The target was a gamma-glutamylcyclotransferase from Motiliproteus: MNSSMRHPARQVLYLAYGSNLHPQRLGARLSRCTLVARVEIADRRLDFSKRGRDGSGKCTLTELPGHTSFGALFQIPADQIPLLDRIEGGYQRLSIGLDLDGKRQEGFTYLAEPALIETTLLPFDWYLALVTLGARYLGLPPQYQQQLAIQQSRQDLRPEAEVSYQQIAPLDHPDHRRCQHELLEAKLIDWRI

The starting binder was a nanobody (VHH): QVQLQESGGGLVQPGGSLRLSCAASGSIFNIIMMGWYRQAPGKQREQVATITDSGATDYADSVKGRFTISRDNAKNTVYLQMNSLKPEDTAVYYCNAKRLLDSGIVISSWGQGTQVTVSS

Predicted complex (target, then binder):
């Protein structure tokens, strides 16, 4: 018997809205991911108030009526969820409902643990760059990209920072500046738990 | 500062088997995934198999059913059992370990590589 099955492992939908927006970035952290859609996220503001282990501000979504944020929907193997959980230390994983091309789908995302929200933090400039390049790659609305362009950040002066700055170039490469295929459009329609 | 030591490569006839080993030492805290990649002359390095700390595995389509990755957590060692070897499996095989830094960056450490040659 040929042990090579034509069906992949069970797949799940992951909503990214921060540094994982760009598939080159997420792909470096997981074994496999497929970009499926842009996602509209109503009544939430993107901010950089989640305290990272490095002392910098990382992305989360704060409830704010009337504000719209955007994300990327990825298909990933379900057995990669524990890996993402480790990468997303200090976040809680939440189930979400999505409207994907008019059909309800289930997925998940990460929001900062409340104890780690600190509104005075700034992101490192390399981290902000990853978020900004992801937003450009996806073609997110110009007003949203402008919001990112004016976000305050700070230089990473730690001895190990060179590795972090090296993460920018692959996303800014001409071949990775813009998504070259049509993406589906999705909306986040409810939060579970 | 993770050091990766590969072993187990060599010359084997088509249809034969080899078992590669990769031991991680040094600053091994926060290794979240290990795996094997290979590069044949004139070709790009490609993923062969990976295994996470939770035991989730992923394989290139070209090796599914023939290769098996496993790990011994106590020894921080991963193994690649390669069965039914074919000439197209000839390559330098590199061990990779991905580490999660406090910044949230995932970085790779690479071994020096071990040659696998499948030829009659």
């Amino acid at each position: 018997m040929n042990s090579s099955m034509r069906h992949p492992a069970r797949q799940v939908l992951y909503l990214a809205y921060g540094s994982n927006l760009h598939p080159q970035r997420l792909g470096a952290r997981l074994s496999r991911c497929t970009l499926v859609a842009r996602v509209e996220i109503a009544d939430r503001r993107l901010d950089f108030s989640k305290r990272g282990r490095d002392g910098s501000g990382k992305c989360t979504l704060t409830e704010l009526p009337g504000h719209t944020s955007f994300g990327a929907l990825f298909q990933i193997p379900a057995d990669q969820i524990p890996l993402l959980d480790r990468i997303e230390g200090g976040y809680q994983r939440l189930s979400i409902g999505l409207d994907l091309d008019g059909k309800r789908q289930e997925g998940f995302t990460y929001l900062a643990e409340p104890a780690l929200i600190e509104t005075t933090l700034l992101p490192f400039d390399w981290y902000l760059a990853l978020v900004t390049l992801g937003a450009r790659y996806l073609g997110l609305p110009p007003q949203y990209q402008q919001q990112l362009a004016i976000q305050q950040s700070r230089q990473d002066l730690r001895p190990e920072a060179e590795v972090s700055y090296q993460q920018i170039a692959p996303l800014d490469h001409p071949d990775h500046r813009r998504c070259q295929h049509e993406l589906l459009e999705a909306k986040l329609i409810d939060w579970r738990i | 500062q993770v050091q990766l030591q590969e072993s187990g490569g060599g010359l084997v006839q088509p249809g034969g088997s080899l078992r590669l080993s990769c031991a991680a030492s040094g600053s091994i805290f926060n290794i979240i995934m290990m795996g094997w990649y290979r590069q044949a002359p004139g070709k790009q390095r490609e993923q062969v198999a990976t295994i996470t700390d939770s035991g989730a595995t992923d394989y290139a389509d070209s090796v599914k059913g023939r290769f098996t990755i496993s790990r011994d957590n106590a020894k921080n060692t991963v193994y690649l059992q390669m069965n039914s070897l074919k000439p197209e499996d000839t390559a330098v095989y590199y061990c990779n370990a991905k580490r999660l830094l406090d910044s949230g960056i995932v970085i790779s450490s690479w071994g020096q590589g071990t040659q696998v040659t499948v030829s009659s």

Residues are numbered sequentially along each chain, without an antibody numbering scheme. Nothing was tested at the bench, so every structure and every effect on binding described here is a computed prediction.

The site was rich in arginine. On the target, helices supplied R25, A28, R29, D79, P82, L83, R86, I87, W126, V163, S164 and Q167, a strand supplied K58, and loops supplied L30, S31, R32, R53, D54 and R158.

In the starting binder, I32 of CDR1 lay against the target's L83, R86 and I87, and M33 against its S31. In CDR2, D53 and D58 formed salt bridges with the target's R86 and R32, respectively, while A56 rested on its D79. CDR3 reached across the remainder. Its L100 and V106 shared the target's I87, D102 paired with the target's R53, the backbones of S103 and G104 hydrogen-bonded to the target's K58 and R29, and I105 sat against the target's W126, S164 and Q167. This was the first working design, and each variant made one replacement in the working design of the moment.

The first variant was D53→E, in CDR2, and the model suggested that it enhanced recognition of the target. Aspartate had already formed a salt bridge with the target's R86. Glutamate kept that bridge and also packed against the arginine. Its extra methylene preserves the charge while adding reach, which probably let it lie along R86 as well as meet its charged tip. Elsewhere, the backbone of the binder's F29 gained a hydrogen bond to R86, and the binder's K98 lost one to the backbone of the target's A28. E53 was carried forward.

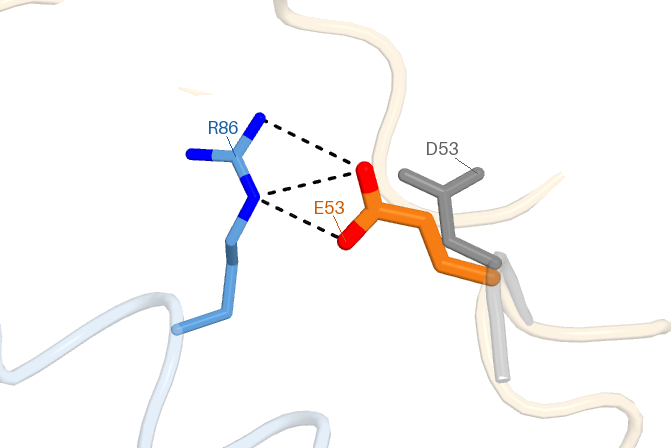
D53→E beside the target's R86, with the old side chain in gray, the new one in orange and target residues in blue. Each close-up shows one of several predicted models, with close polar atoms joined by dashes; the text follows the consensus of the predictions, so the two can differ.

In terms of predicted binding, S54→D left the binder on par with the working design. The serine in CDR2 had rested on the target's P82, and aspartate did the same without finding a new partner. A proline ring has nothing to offer a carboxylate, so this was plausibly just an exchange of one small polar residue for another. S54 stayed.

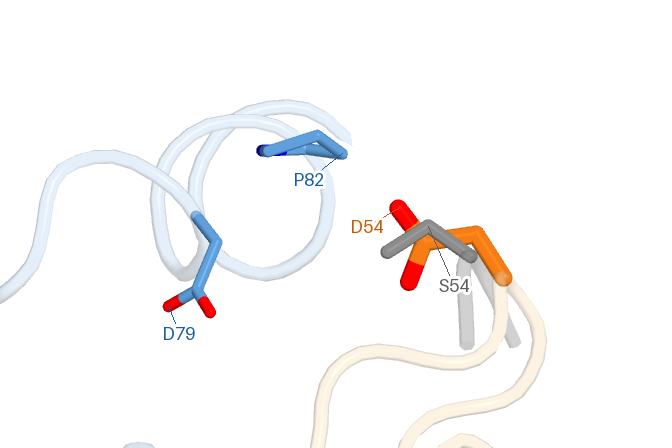
S54→D with the target's D79 and P82.

The replacement I105→L, in CDR3, seemed in the model to hurt binding. Leucine kept the isoleucine's contacts with the target's W126, S164 and Q167 and reached V163 as well, while the binder's M33 picked up the target's L83. The contacts alone did not explain the decline. One possibility is that moving the branch point only rearranged a hydrocarbon beside the polar S164 and Q167, fitting less comfortably while still offering them no hydrogen bond. The isoleucine was kept.

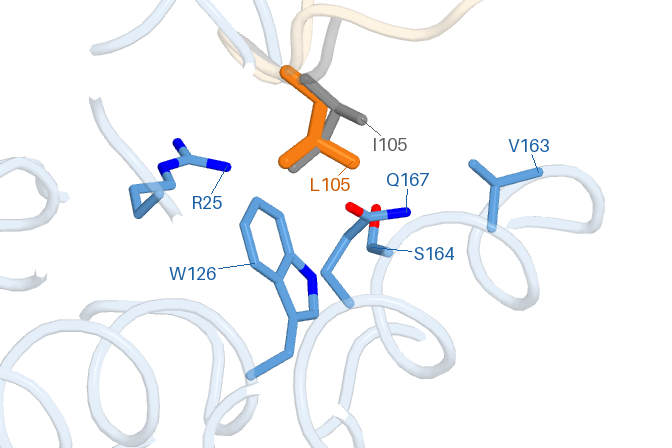
I105→L among the target's R25, W126, V163, S164 and Q167.

The computed effect of A56→I on binding, judged against the working design, was a reduction. The CDR2 alanine had touched the target's D79, and isoleucine extended to P82 too. The binder's S54 meanwhile lost its own contact with P82, and the hydrogen bond to the target's R86 passed from the binder's F29 to its N30. A branched, greasy side chain may have been a poor neighbor for the D79 carboxylate and may have nudged the loop aside. A56 remained.

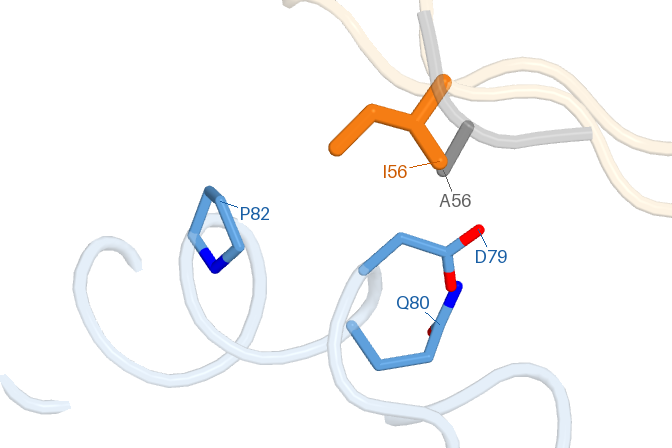
A56→I with the target's D79, Q80 and P82.

The model indicated that S54→I hindered recognition of the target. Isoleucine lay on the target's P82, as serine had, and reached nothing further. Around it, the binder's M33 and T50 gained packing, and its N30 again took over from F29 in bonding to the target's R86. Since aspartate had been tolerated here, the likely trouble was hydrophobic bulk at a position better suited to something small and polar. The replacement was dropped.

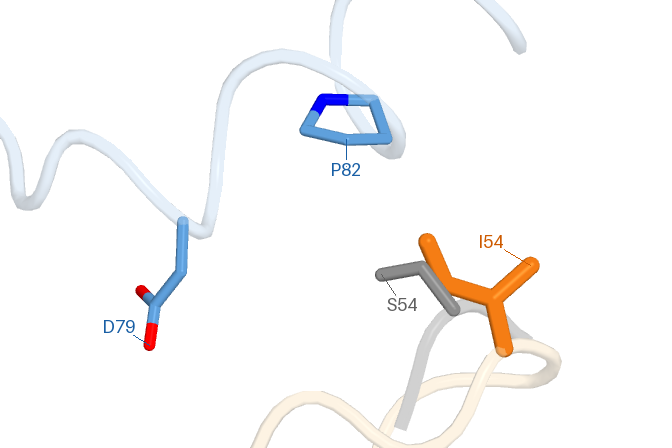
S54→I near the target's D79 and P82.

With G104→T, in CDR3, the binder was predicted to be inferior to the working design. Threonine retained the glycine's backbone hydrogen bond to the target's R29, added one to R25 and pressed against K58. Its neighbors were disturbed, however. The binder's S103 lost its backbone bond to K58, and D102 left the target's R53 for R158, which brought it near the like charge of the target's D54. The branched side chain apparently took up enough room to rearrange the loop tip, so glycine stayed.

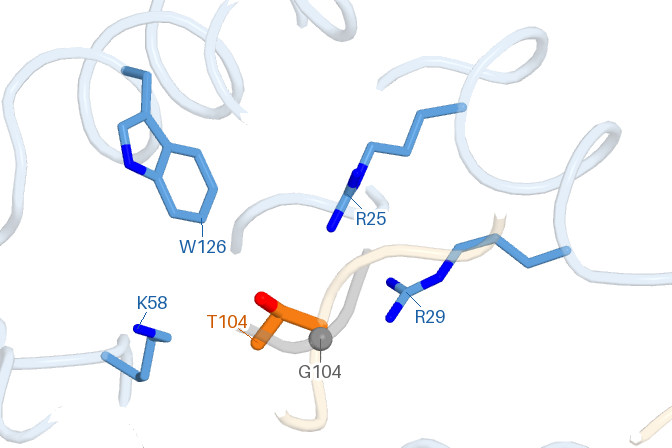
G104→T with the target's R25, R29, K58 and W126.

The charge reversal D102→K appeared not to matter for modelled binding. Aspartate in CDR3 had both packed against the target's R53 and formed a salt bridge with it, whereas lysine kept only the packing. The binder's K98 also regained its bond to the target's A28 backbone. The bridge was presumably worth little, as is common when water competes for both charges, and a flexible lysine can turn its tip away from an arginine. D102 was retained.

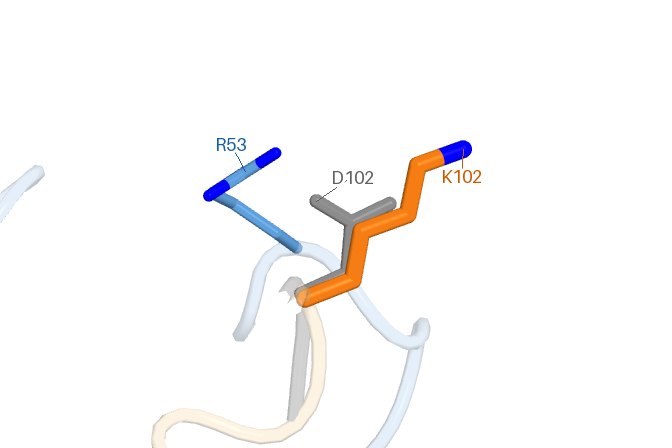
D102→K beside the target's R53.

For G104→S, the predicted effect on binding was an improvement. Serine made the same backbone hydrogen bond to the target's R29 as glycine, and the new contacts arose elsewhere. The binder's M33 met the target's L83, while its T50 packed on the target's S31 and its framework residue Q47 bonded to that serine's backbone. In exchange, the binder's F29, S54 and D102 loosened their hold on the target's R86, P82 and R53, respectively. Serine restricts the backbone more than glycine but lacks threonine's extra methyl, so it may have steadied the loop without crowding it. The working design now carried D53→E/G104→S.

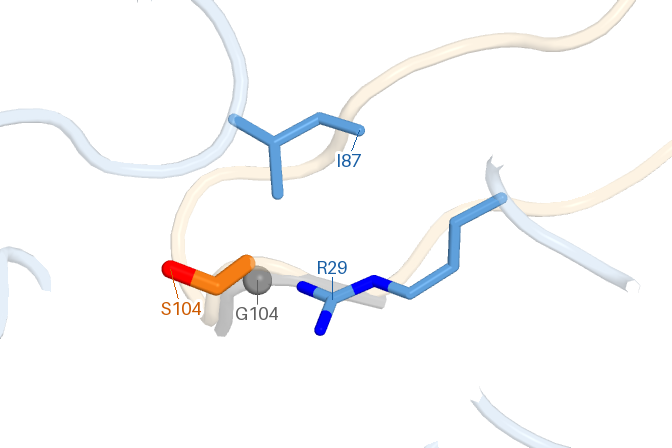
G104→S with the target's R29 and I87.

S54→D was tried again on this new background, and the model suggested that it did not affect recognition of the target. Serine now only grazed the target's D79 and P82, and aspartate only grazed P82. With so little contact either way, there was probably little to gain or lose, and serine stayed.

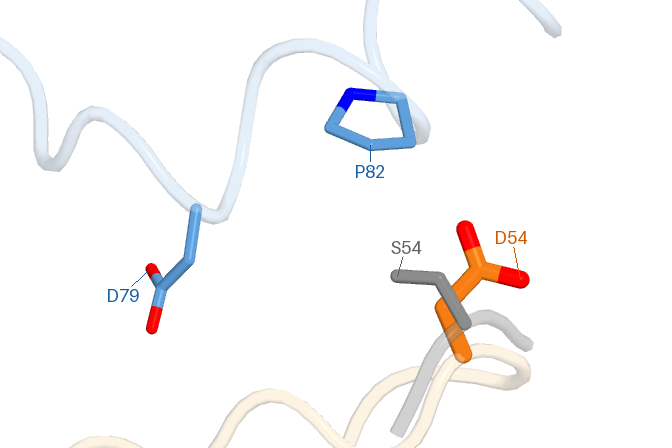
S54→D on the G104→S background, with the target's D79 and P82.

In terms of expected binding, D102→Y made the binder far inferior to the working design. The aspartate had been only at the fringe of the target's R53 and D54, and tyrosine packed directly against R53. Farther off, the binder's E53 stopped packing against the target's R86, and Q47 lost its bond to the target's S31. Because lysine had been tolerated earlier, losing the negative charge was an unlikely cause. The rigid ring more probably shifted how the whole binder sat. It was not adopted.

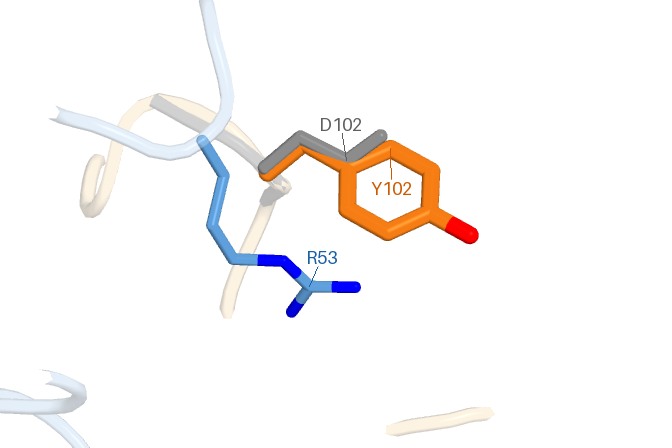
D102→Y beside the target's R53.

According to the prediction, A56→V hurt binding badly. Valine touched the target's D79 just as alanine had. The binder's N30 gained a hydrogen bond to the target's R86, but Q47 and T50 both lost the target's S31, and S103 came away from the target's D54. Valine is smaller than isoleucine yet cost more, though on a different background, so size alone was not the explanation. Both branch immediately next to the backbone, and this spot may not accommodate that shape. Alanine was kept.

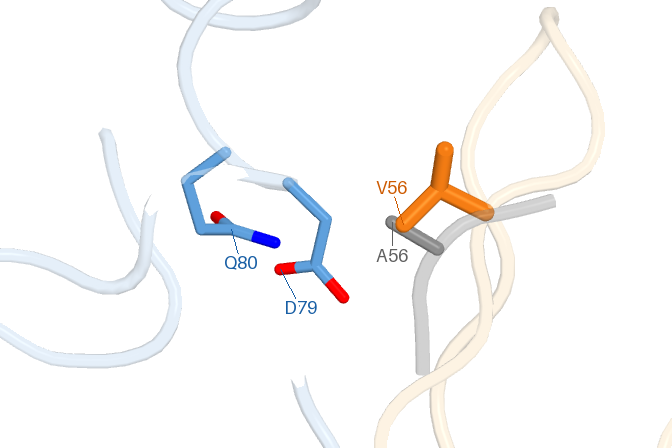
A56→V with the target's D79 and Q80.

The modelled effect of T57→P, in CDR2, was a reduction in binding. Neither residue did more than brush the target's D79. In CDR3, S103 gained hydrogen bonds to the target's D54 and R158, and S104 gained one to the backbone of its I87, while the framework Q47 lost its bond to the target's S31. These changes gave no clear reason for the result. Proline removes a backbone NH and restricts the chain, which may have strained the segment between the binder's A56 and D58. T57 stayed.

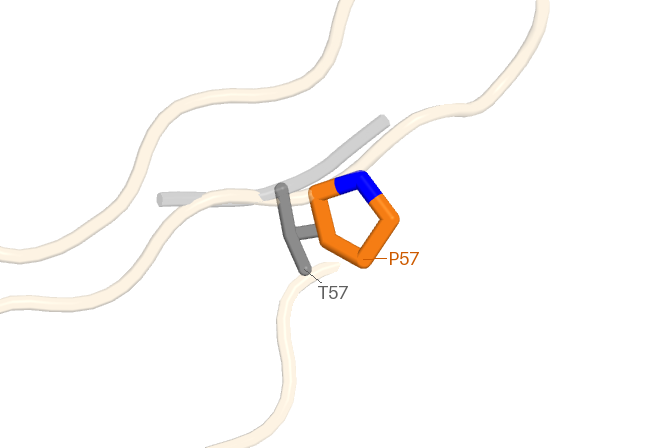
Close-up of T57→P, with no target residue near enough to be drawn.

The model suggested that S104→W severely hindered recognition of the target. Serine had made a backbone hydrogen bond to the target's R29, but with tryptophan the complex could not be placed reliably, so no new contacts could be trusted. At a position where even threonine had been unfavorable, an indole ring was probably much too large. The working design kept its serine.

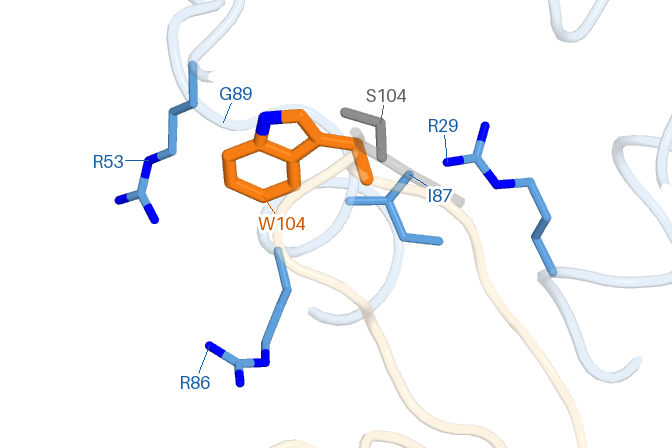
S104→W in an uncertain pose, with the target's R29, R53, R86, I87 and G89.

With I105→T, the binder was predicted to be superior to the working design. Isoleucine had packed against the target's W126, V163, S164 and Q167. Threonine kept only the packing on Q167 but formed hydrogen bonds with both S164 and Q167. Nearby, the binder's S103 bonded to the target's K58 and S164, and D102 returned to the target's R53, although V106 lost the target's I87. Threonine branches like isoleucine but is smaller and carries a hydroxyl. Taken with the leucine result, this implied that the patch preferred a polar partner to more hydrocarbon. T105 was carried forward.

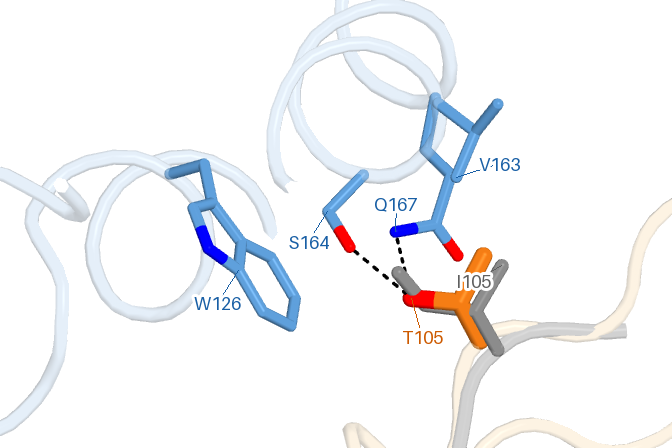
I105→T among the target's W126, V163, S164 and Q167.

F29→R, in CDR1, seemed to make no difference to computed binding. Phenylalanine had scarcely reached the target's R86, and the binder's new arginine hydrogen-bonded to it through the backbone. Such a bond needs no particular side chain, and phenylalanine had made it in an earlier design, which may explain why so large a chemical change counted for so little. F29 remained.

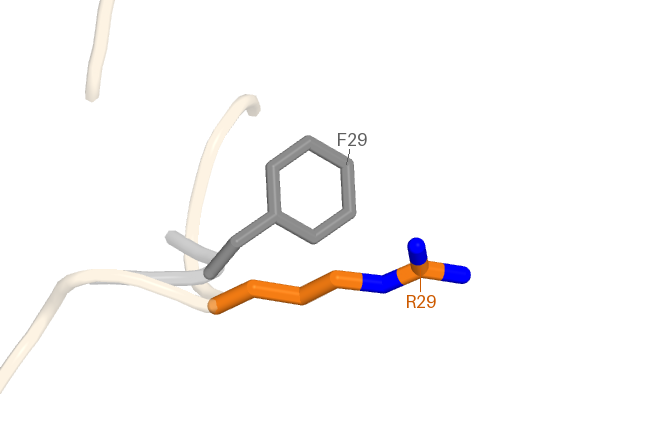
Close-up of the binder's F29→R, with no target residue within drawing range.

The predicted effect of Y59→L, in CDR2, was neutral. Tyrosine and leucine made the same backbone hydrogen bond to the target's R32, so the interface apparently used the main chain here and had little need of the ring. Y59 was kept.

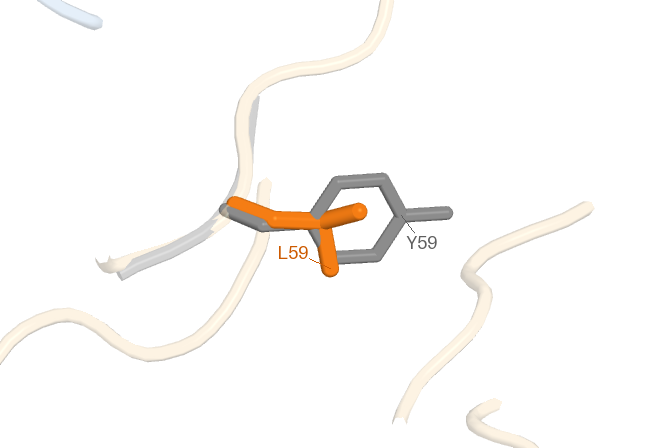
Close-up of Y59→L, with no target residue close enough to be shown.

The best design overall carried D53→E/G104→S/I105→T. It had a confidently modelled interface and was predicted to bind far better than the starting nanobody: QVQLQESGGGLVQPGGSLRLSCAASGSIFNIIMMGWYRQAPGKQREQVATITESGATDYADSVKGRFTISRDNAKNTVYLQMNSLKPEDTAVYYCNAKRLLDSSTVISSWGQGTQVTVSS

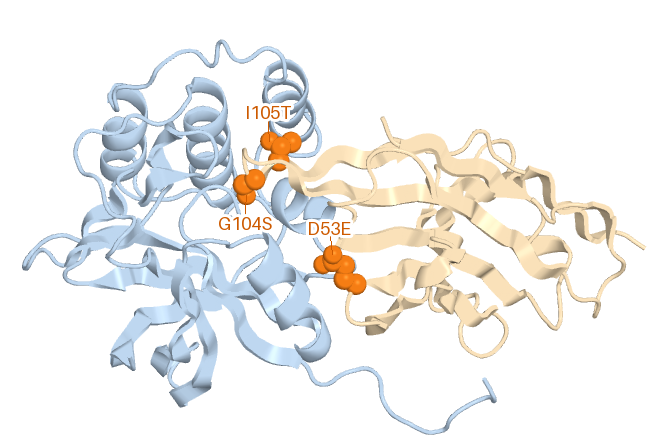
The whole final complex, with the target in pale blue, the binder in pale orange and the side chains of D53→E/G104→S/I105→T as orange spheres.

For this target, the predictions favored a hydrophobic center with well-fitted polar groups around it. In the final model, the binder's I32, M33 and L100 covered the target's L83 and I87 between them, and its D58 paired with the target's R32, although none of these positions was varied. Among those that were, the binder did best with glutamate at 53 to lie along the target's R86, serine at 104, which ended up bonding to the target's R29 through both backbone and side chain, and threonine at 105 to hydrogen-bond with the target's S164 and Q167.

Elsewhere on the binder, the predictions favored alanine at 56 and a small polar residue at 54, and they tolerated the changes tried at 29 and 59 and either charge at 102. They argued against branched hydrophobic residues at 54 and 56, proline at 57, tyrosine at 102, anything bulkier than serine at 104, and leucine at 105. Added contacts often accompanied weaker predicted binding, so the model appeared to favor side chains that matched their partner's chemistry without crowding the loops around them.